User: What is the target?

Expert: It is an archaeal protein with a thioredoxin-like fold, and the sequence used may be just one domain of it.

User: Here are the sequences. Where is the site?

Target: MKIEVFHSDPPCKKCQKSSEIAKKVAEEFEDITVEDFGPNDGRFDELGIMMTPTTVIEEQILKQGGVPREEEVRKAIQKFKGD

Starting antibody Fv: VH: DVQLQESGPSLVKPSQTLSLTCSVTGDPESIELWSWIRKFPGNRLEYMGFVDYKGDIFYNPSLKSRISITRDTSKNQYYLDLNSVTTEDTATYYCANNFGEYWGQGTLVTVSA VL: DIVLTQSPATLSVTPGNSVSLSCRASQSVRNFLHWYQQKSHESPRLLIKYAIFLESGIPSRFSGSGSGTDFTLSINSVETEDFGMYFCQQHLTYNWTFGGGTKLEIK

A model of the two together, with the target as the first chain:
């Protein structure tokens, strides 16, 4: 399972917080990878990212423009693992 | 949490400019994009446009020659100007954050001679 | 413009029963679809973001499904506080559009 965090260049404070939250919550589960992407990566266009920070799980946008809550990240992971 | 509140006149004459203010409290730093939306009589919603944290703007093409959205980040205030209004601009006007996570209470603006 | 067509226009239901509301897009919007509730004299309230994610503070009886062009909002065991208007919104493009709404009313 992959979580992607999209950030400004250089990463803003909210961007850093989003990455920290994603990594912290991912540690509660097995087989979760968290990757960070900057605006010069083609990944923005592939996923239609318009704002930073943006948090994506399994190619689905969870939160665009702001820091997700830990509970939102946890529920999203549980939703995809429940398959 | 974020609170948004619209303010401005409730009555505007045709051909005048409609000017509204959105004031943001609670957690204004959680907002990256500020939108204006209006609801016409009959429950039709129309997205008007936004300004984002970088100052970039988008205007609905149907309004682009008449609309201006600006901000004063030091006051956490965001502004809508709609020029040359007609009775067809009568609607309830809302400001909203980002992609509509929070909306203001809305303000009814009537355009009438 | 991407046209969103909601059906039915009006849905009458007895509290305790379950309902499904439809939103169909004129072209694929992927998962860039939000669902809102609006009660009389209130502002819209976000229920479901990005087609499937329940917004914080929204009761678990609400759920969303679909992607591409066909989307569904489901309400299990409707409560009296759920009556009102429901709108879908696409935000795949900057020119965001809304559906015409479904009115949920007591039978």
């Amino acid at each position: 399972m992959k979580i992607e965090v999209f950030h400004s260049d250089p990463p803003c404070k909210k961007c850093q917080k989003s990455s920290e939250i994603a990594k912290k919550v991912a540690e509660e589960f097995e087989d979760i990878t968290v990757e960070d992407f900057g605006p010069n990566d083609g990944r923005f266009d592939e996923l239609g990212i318009m704002m930073t920070p943006t948090t994506v799980i399994e190619e689905q946008i969870l939160k665009q423009g702001g820091v997700p809550r830990e509970e939102e990240v946890r529920k999203a992971i549980q939703k995809f693992k429940g398959d | 949490d974020v609170q948004l509140q619209e303010s401005g006149p409730s009555l505007v004459k045709p051909s005048q400019t409609l000017s509204l203010t959105c004031s943001v409290t609670g957690d204004p730093e959680s907002i990256e994009l500020w939108s204006w939306i209006r609801k016409f009589p009959g429950n039709r919603l129309e997205y008007m446009g936004f300004v984002d944290y970088k100052g970039d703007i988008f205007y609905n093409p149907s309004l682009k020659s008449r609309i201006s959205i600006t901000r004063d980040t030091s006051k956490n205030q965001y502004y809508l100007d709609l020029n040359s209004v007609t009775t067809e601009d009568t609607a309830t006007y809302y400001c909203a954050n980002n992609f509509g996570e929070y909306w203001g209470q809305g303000t009814l603006v009537t355009v009438s001679a | 413009d991407i046209v969103l067509t909601q059906s039915p226009a009006t849905l009458s239901v007895t509290p305790g029963n379950s309902v499904s509301l439809s939103c169909r897009a004129s072209q694929s919007v992927r998962n860039f679809l939000h669902w809102y509730q609006q009660k009389s004299h209130e502002s819209p309230r976000l229920l479901i973001k990005y087609a499937i994610f329940l917004e914080s503070g929204i009761p678990s009886r609400f759920s969303g499904s679909g992607s591409g062009t066909d989307f569904t909002l489901s309400i299990n065991s409707v409560e009296t506080e759920d009556f009102g208007m429901y709108f879908c919104q696409q935000h795949l493009t900057y020119n965001w559009t809304f559906g015409g709404g479904t009115k949920l009313e007591i039978k």

Expert: The site centres on the target's strand residues Gln60 to Gln64, with Met50 and Met51 in a loop and Ala76 and Phe80 on a helix. The target also offers charges at Lys14, Lys17, Lys63, Arg69 and Glu72. Numbering is sequential along each chain, not by an antibody scheme. All structures and binding effects here are computed, not measured. Each variant is compared with the reference, the best design so far.

User: Is the light p.Arg30Lys variant worse at binding than the starting design?

Expert: No, it is predicted to be equivalent. This CDR-L1 arginine only grazes target Glu46, Leu47 and Gly48. Lysine keeps a long, positive side chain, which may suffice, although its placement is uncertain. The reference stays.

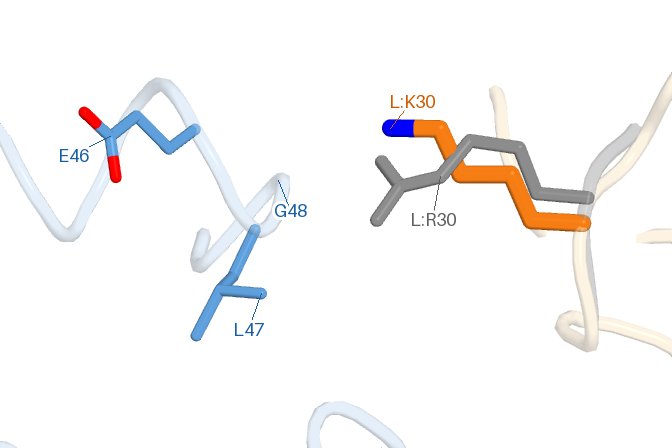
Light p.Arg30Lys near target Glu46, Leu47 and Gly48, with the old side chain gray, the new one orange and target residues blue. Here and below, any dashes link polar atoms that lie close in one sampled model; the text goes by what most predictions agree on, which may be fewer bonds.

User: Does heavy p.Glu29Arg with light p.Phe53Tyr improve binding?

Expert: No, a regression is predicted. Heavy Glu29 in CDR-H1 hydrogen-bonds through its backbone to target Lys14, while light Phe53 in CDR-L2 nestles among target Ile57, Gln60, Leu62, Ala76 and Phe80. The variant has no reliable pose. Either a positive charge near lysine or a hydroxyl in a largely nonpolar patch could be responsible.

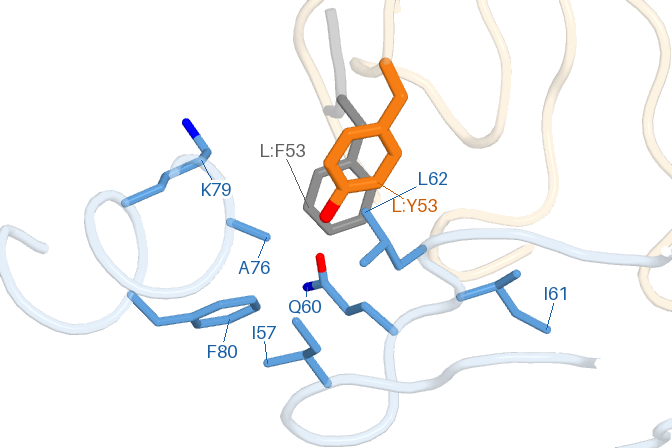
Light p.Phe53Tyr among target Ile57, Leu62, Ala76 and Phe80.

User: Is light p.Phe32Tyr likely to hurt the interaction?

Expert: No, predicted binding stays about the same. The CDR-L1 ring still rests on target Ile61, and now also meets Gln64 and hydrogen-bonds to the Gly48 backbone. Changes elsewhere, including a lost salt bridge from heavy Asp1 to target Arg69, may offset those gains. The mutation is not kept.

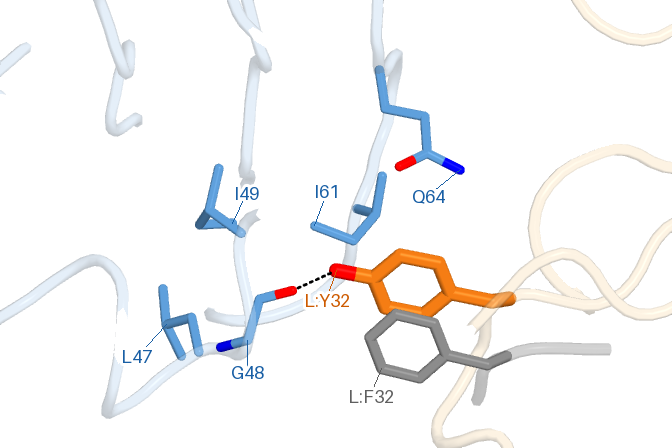
Light p.Phe32Tyr beside target Gly48, Ile61 and Gln64.

User: Is light p.Phe53Tyr with light p.Ser56Asp worse than the reference?

Expert: Yes, it is predicted to be worse. Light Ser56 in CDR-L2 hydrogen-bonds to target Arg69, so aspartate looks chemically plausible, but the variant cannot be placed with confidence. Both losing pairs share light Tyr53, which casts suspicion on it without isolating it.

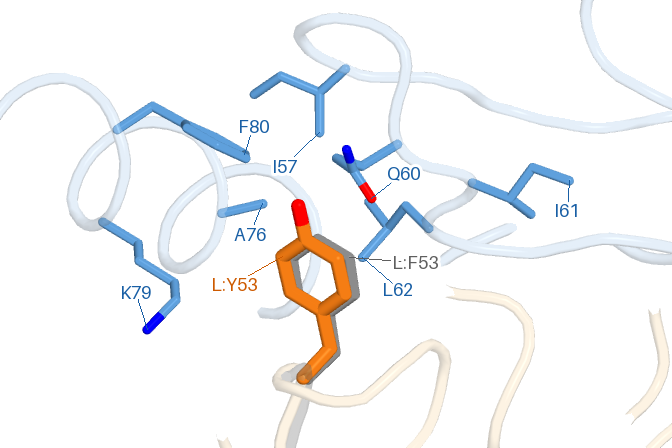
Light p.Phe53Tyr overlaid on the reference pose, near target Ile57, Leu62 and Phe80.

User: Does light p.Tyr94Phe represent an improvement?

Expert: No, modelled binding is neither better nor worse. Either ring at this CDR-L3 position lies against target Met50, suggesting that the hydroxyl adds little. The reference keeps tyrosine.

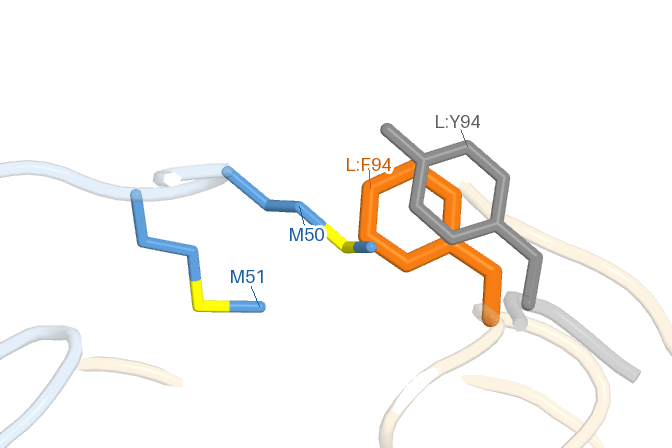
Light p.Tyr94Phe beside target Met50 and Met51.

User: Would light p.Phe53Val hurt the interaction?

Expert: Yes, it is expected to. Valine is nonpolar, but probably too short to span the target patch from Ile57 to Phe80 as the ring does. That is an inference, since the new contacts are unresolved.

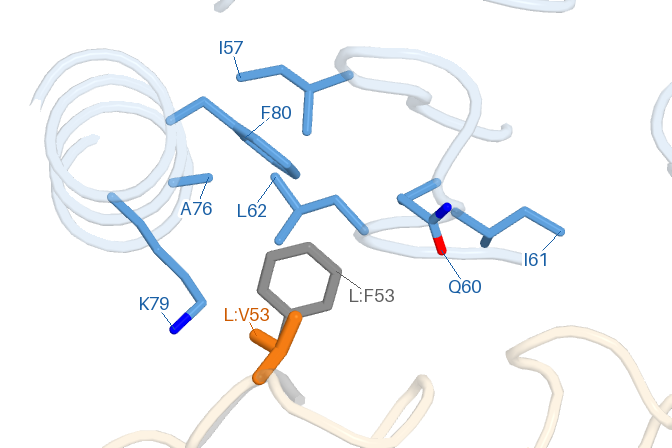
Light p.Phe53Val overlaid on the reference pose, near target Ile57, Leu62 and Phe80.

User: Does light p.Tyr50Asp bind worse than the reference?

Expert: Yes, the prediction is worse. This CDR-L2 tyrosine leans on target Ile61. No dependable pose emerges with aspartate, but a short, charged group is plausibly a poor partner for that hydrocarbon side chain.

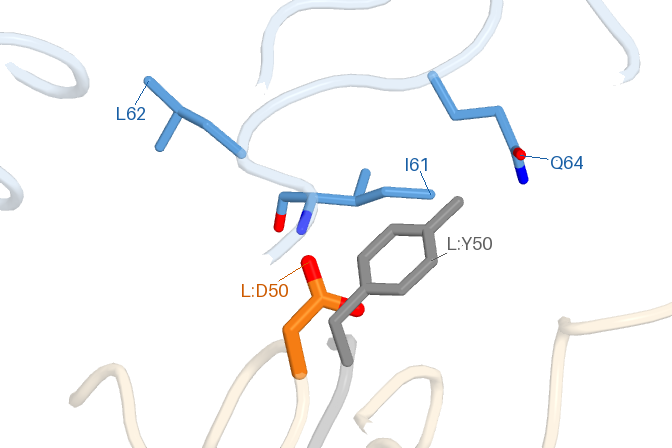
Light p.Tyr50Asp beside target Ile61, Leu62 and Gln64.

User: Is light p.Tyr50Leu an improvement?

Expert: No, it is a predicted regression, again with an uncertain pose. Leucine brings no charge, so nonpolar character alone seems insufficient. The surface at target Ile61 may prefer a broad, flat ring.

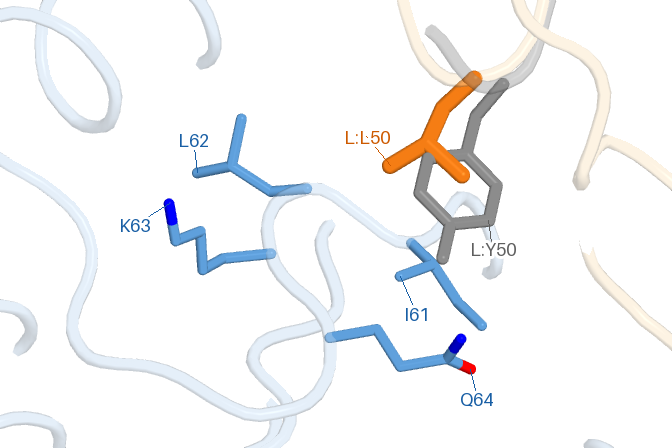
Light p.Tyr50Leu beside target Ile61, Leu62, Lys63 and Gln64.

User: Is heavy p.Asn98Gly likely to harm binding?

Expert: No, computed binding is about unchanged. This CDR-H3 asparagine only brushes target Gly65, and glycine makes no lasting contact, so there seems little to lose. The starting design remains the reference.

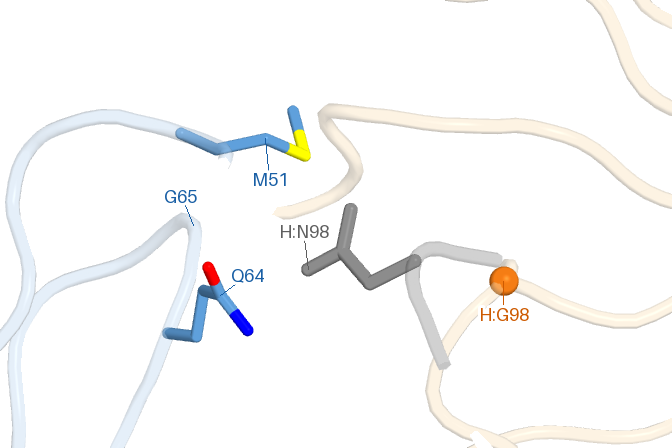
Heavy p.Asn98Gly near target Met51, Gln64 and Gly65.

User: Is light p.Arg30Gly worse than the reference?

Expert: Yes, it is predicted to be worse. Arginine's faint contacts with target Glu46 to Gly48 hardly explain this, and the variant's pose is unclear. Since lysine is tolerated, length or positive charge may matter, or glycine may loosen the loop.

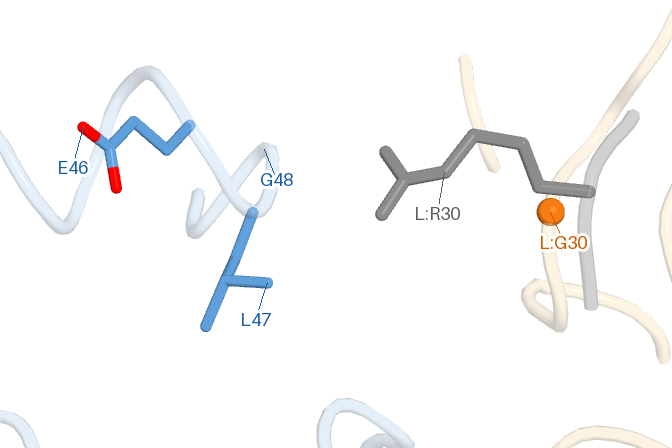
Light p.Arg30Gly near target Glu46, Leu47 and Gly48.

User: Does heavy p.Ile31Thr improve binding?

Expert: Yes, a large improvement is predicted, and this becomes the reference. Isoleucine in CDR-H1 only skims target Lys14, and threonine skims Lys14 and Gly66. The clearer changes are next door: the backbone hydrogen bond to target Lys14 passes from heavy Glu29 to heavy Pro28, and Glu29 now lies against target Lys17 in a salt bridge. The smaller, polar residue may let the loop settle more favorably.

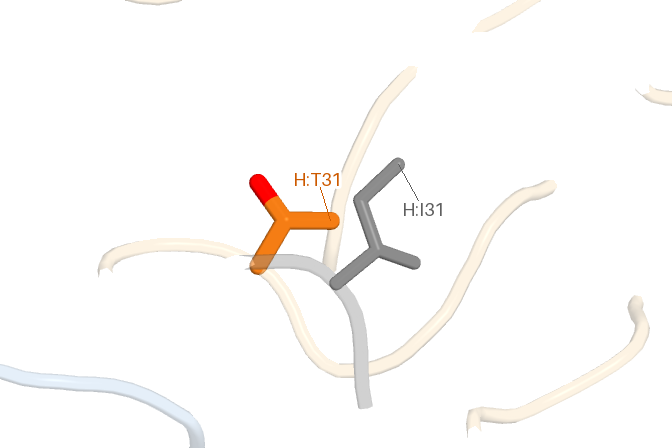
Heavy p.Ile31Thr, with no target residue close enough to draw.

User: Would light p.Phe53Tyr alone hurt this reference?

Expert: Yes, predicted binding is far worse. Phenylalanine contacts target Ile57, Gln60, Ile61, Leu62, Ala76 and Phe80, whereas tyrosine yields no trustworthy pose. This time the hydroxyl is the only difference. It may crowd the patch or be buried without a hydrogen-bond partner, and it could account for both earlier paired losses.

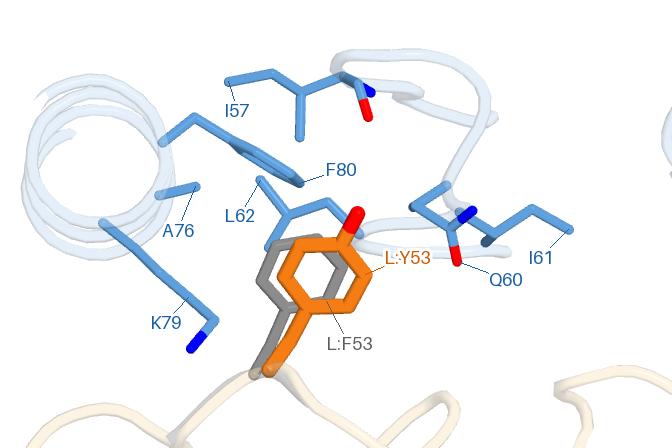
Light p.Phe53Tyr overlaid on the reference pose, near target Ile57, Leu62, Ala76 and Phe80.

User: Is heavy p.Tyr53Asp with light p.Tyr50Phe worse than the reference?

Expert: No, it is predicted to be better, and both mutations carry forward. Heavy Tyr53 in CDR-H2 has no stable target contact, while aspartate just reaches target Lys14, a complementary charge. Light Phe50 keeps the ring against target Ile61 and Leu62 and adds Gln64. Some contacts disappear, including the heavy Pro28 hydrogen bond. Neither mutation can be credited alone.

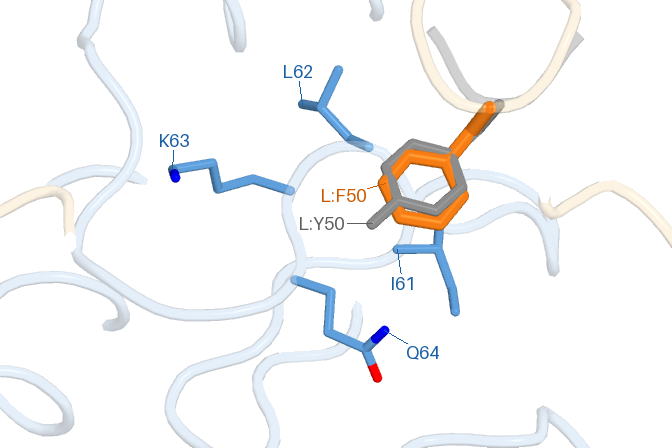
Light p.Tyr50Phe beside target Ile61, Leu62, Lys63 and Gln64.

User: Does light p.Lys49Asp represent an improvement?

Expert: No, a large regression is predicted. Although it is a framework residue, light Lys49 forms a salt bridge with target Glu72, lies along target Leu62 and hydrogen-bonds to its backbone. The new pose is uncertain, but aspartate is probably too short for those contacts and may repel Glu72.

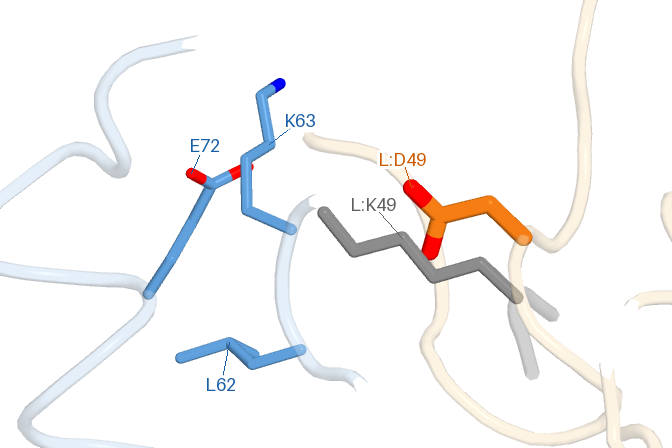
Light p.Lys49Asp near target Leu62, Lys63 and Glu72.

User: Is heavy p.Glu32Leu with light p.Phe50Tyr likely to hurt?

Expert: Yes, it is expected to hurt greatly. In CDR-H1, leucine keeps contact with target Met51 and Gly65 but loses glutamate's salt bridge to Lys14 and hydrogen bond to the Gly66 backbone. Light Tyr50 hydrogen-bonds to the target Gln64 backbone, while light Arg30 and Lys49 lose their bonds to the target backbone. Losing glutamate is a plausible cause, since earlier references tolerate light Tyr50, but the effects are not separated.

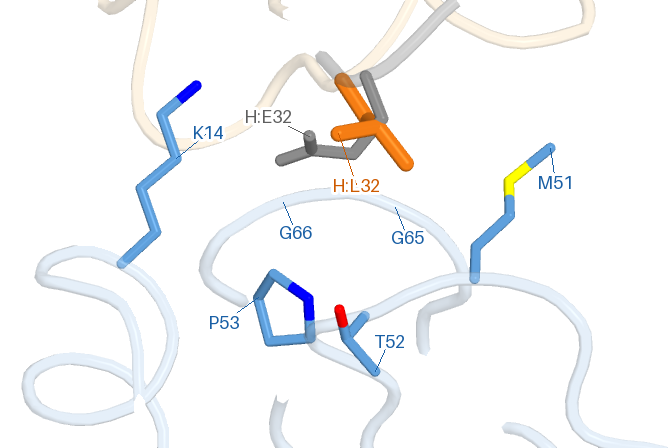
Heavy p.Glu32Leu near target Lys14, Met51, Gly65 and Gly66.

User: Is light p.His91Asn worse at binding than the reference?

Expert: No, it is modelled as better and becomes the reference. In CDR-L3, a glancing contact with target Met50 gives way to an equally faint one with Gln64, and heavy Phe99 no longer rests on target Met51. These contacts do not explain the gain.

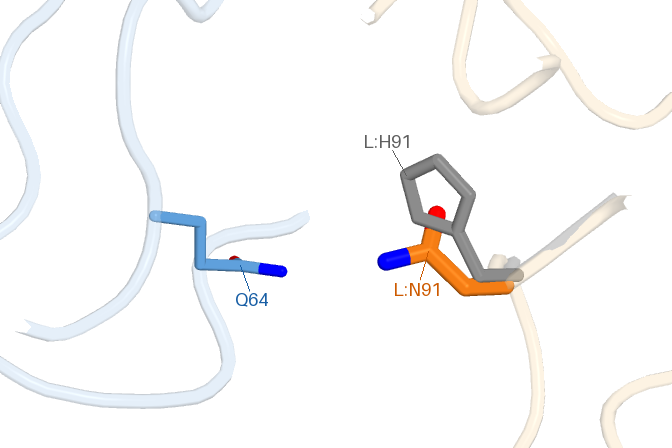
Light p.His91Asn near target Gln64.

User: Does heavy p.Leu33Val improve binding?

Expert: No, a regression is predicted. Both side chains meet target Met51 from CDR-H1, but with valine, neighbouring heavy Glu32 loses its packing against target Met51 and Gly66. Branching close to the backbone may shift the loop, and a new salt bridge from heavy Asp53 to target Lys14 apparently does not compensate.

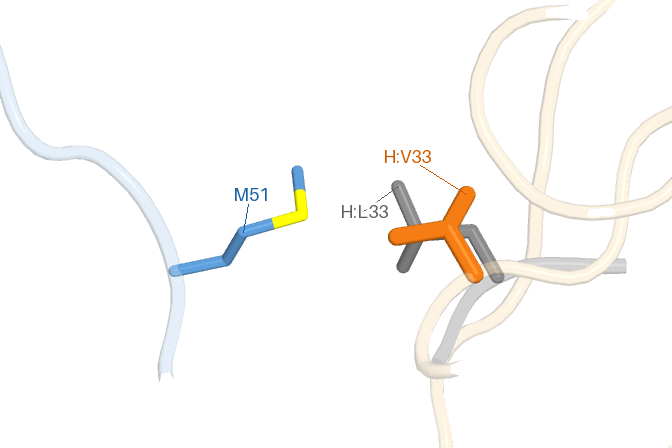
Heavy p.Leu33Val beside target Met51.

User: Which design is best overall?

Expert: It is the one carrying heavy p.Ile31Thr and p.Tyr53Asp with light p.Tyr50Phe and p.His91Asn. It is predicted to bind far better than the start, and its interface is modelled with confidence.

Final design: VH: DVQLQESGPSLVKPSQTLSLTCSVTGDPESTELWSWIRKFPGNRLEYMGFVDDKGDIFYNPSLKSRISITRDTSKNQYYLDLNSVTTEDTATYYCANNFGEYWGQGTLVTVSA VL: DIVLTQSPATLSVTPGNSVSLSCRASQSVRNFLHWYQQKSHESPRLLIKFAIFLESGIPSRFSGSGSGTDFTLSINSVETEDFGMYFCQQNLTYNWTFGGGTKLEIK

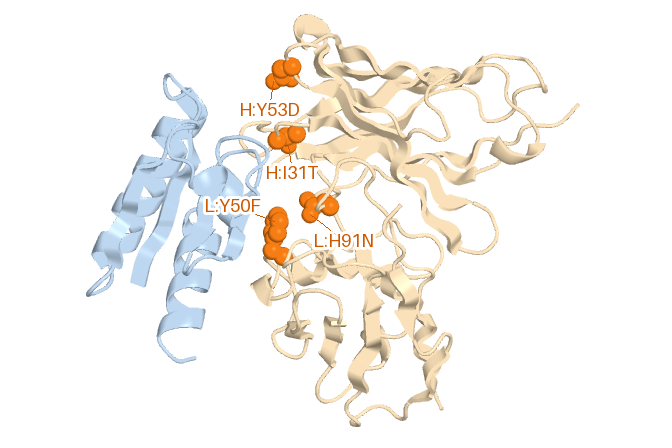
The whole final complex, with the target pale blue, the binder pale orange and side chains that differ from the start as orange spheres.

User: What does this target want from a binder?

Expert: On the light chain, the predictions favor phenylalanine at 53 for the target patch around Leu62, Ala76 and Phe80, an aromatic ring at 50 against target Ile61, and lysine at 49 opposite target Glu72. Light 32 and 94 accept phenylalanine or tyrosine, and light 30 accepts arginine or lysine. Asparagine is favored over histidine at light 91, for unclear reasons.

On the heavy chain, they favor threonine at 31, perhaps for loop shape, and leucine at 33 against target Met51. The best model also sets heavy Glu29 against target Lys17 and heavy Glu32 against target Lys14, with heavy Asp53 nearby, although these acidic positions are only varied in pairs of mutations.

The predictions argue against tyrosine or valine at light 53, aspartate or leucine at light 50, aspartate at light 49, glycine at light 30 and valine at heavy 33, and probably against leucine at heavy 32.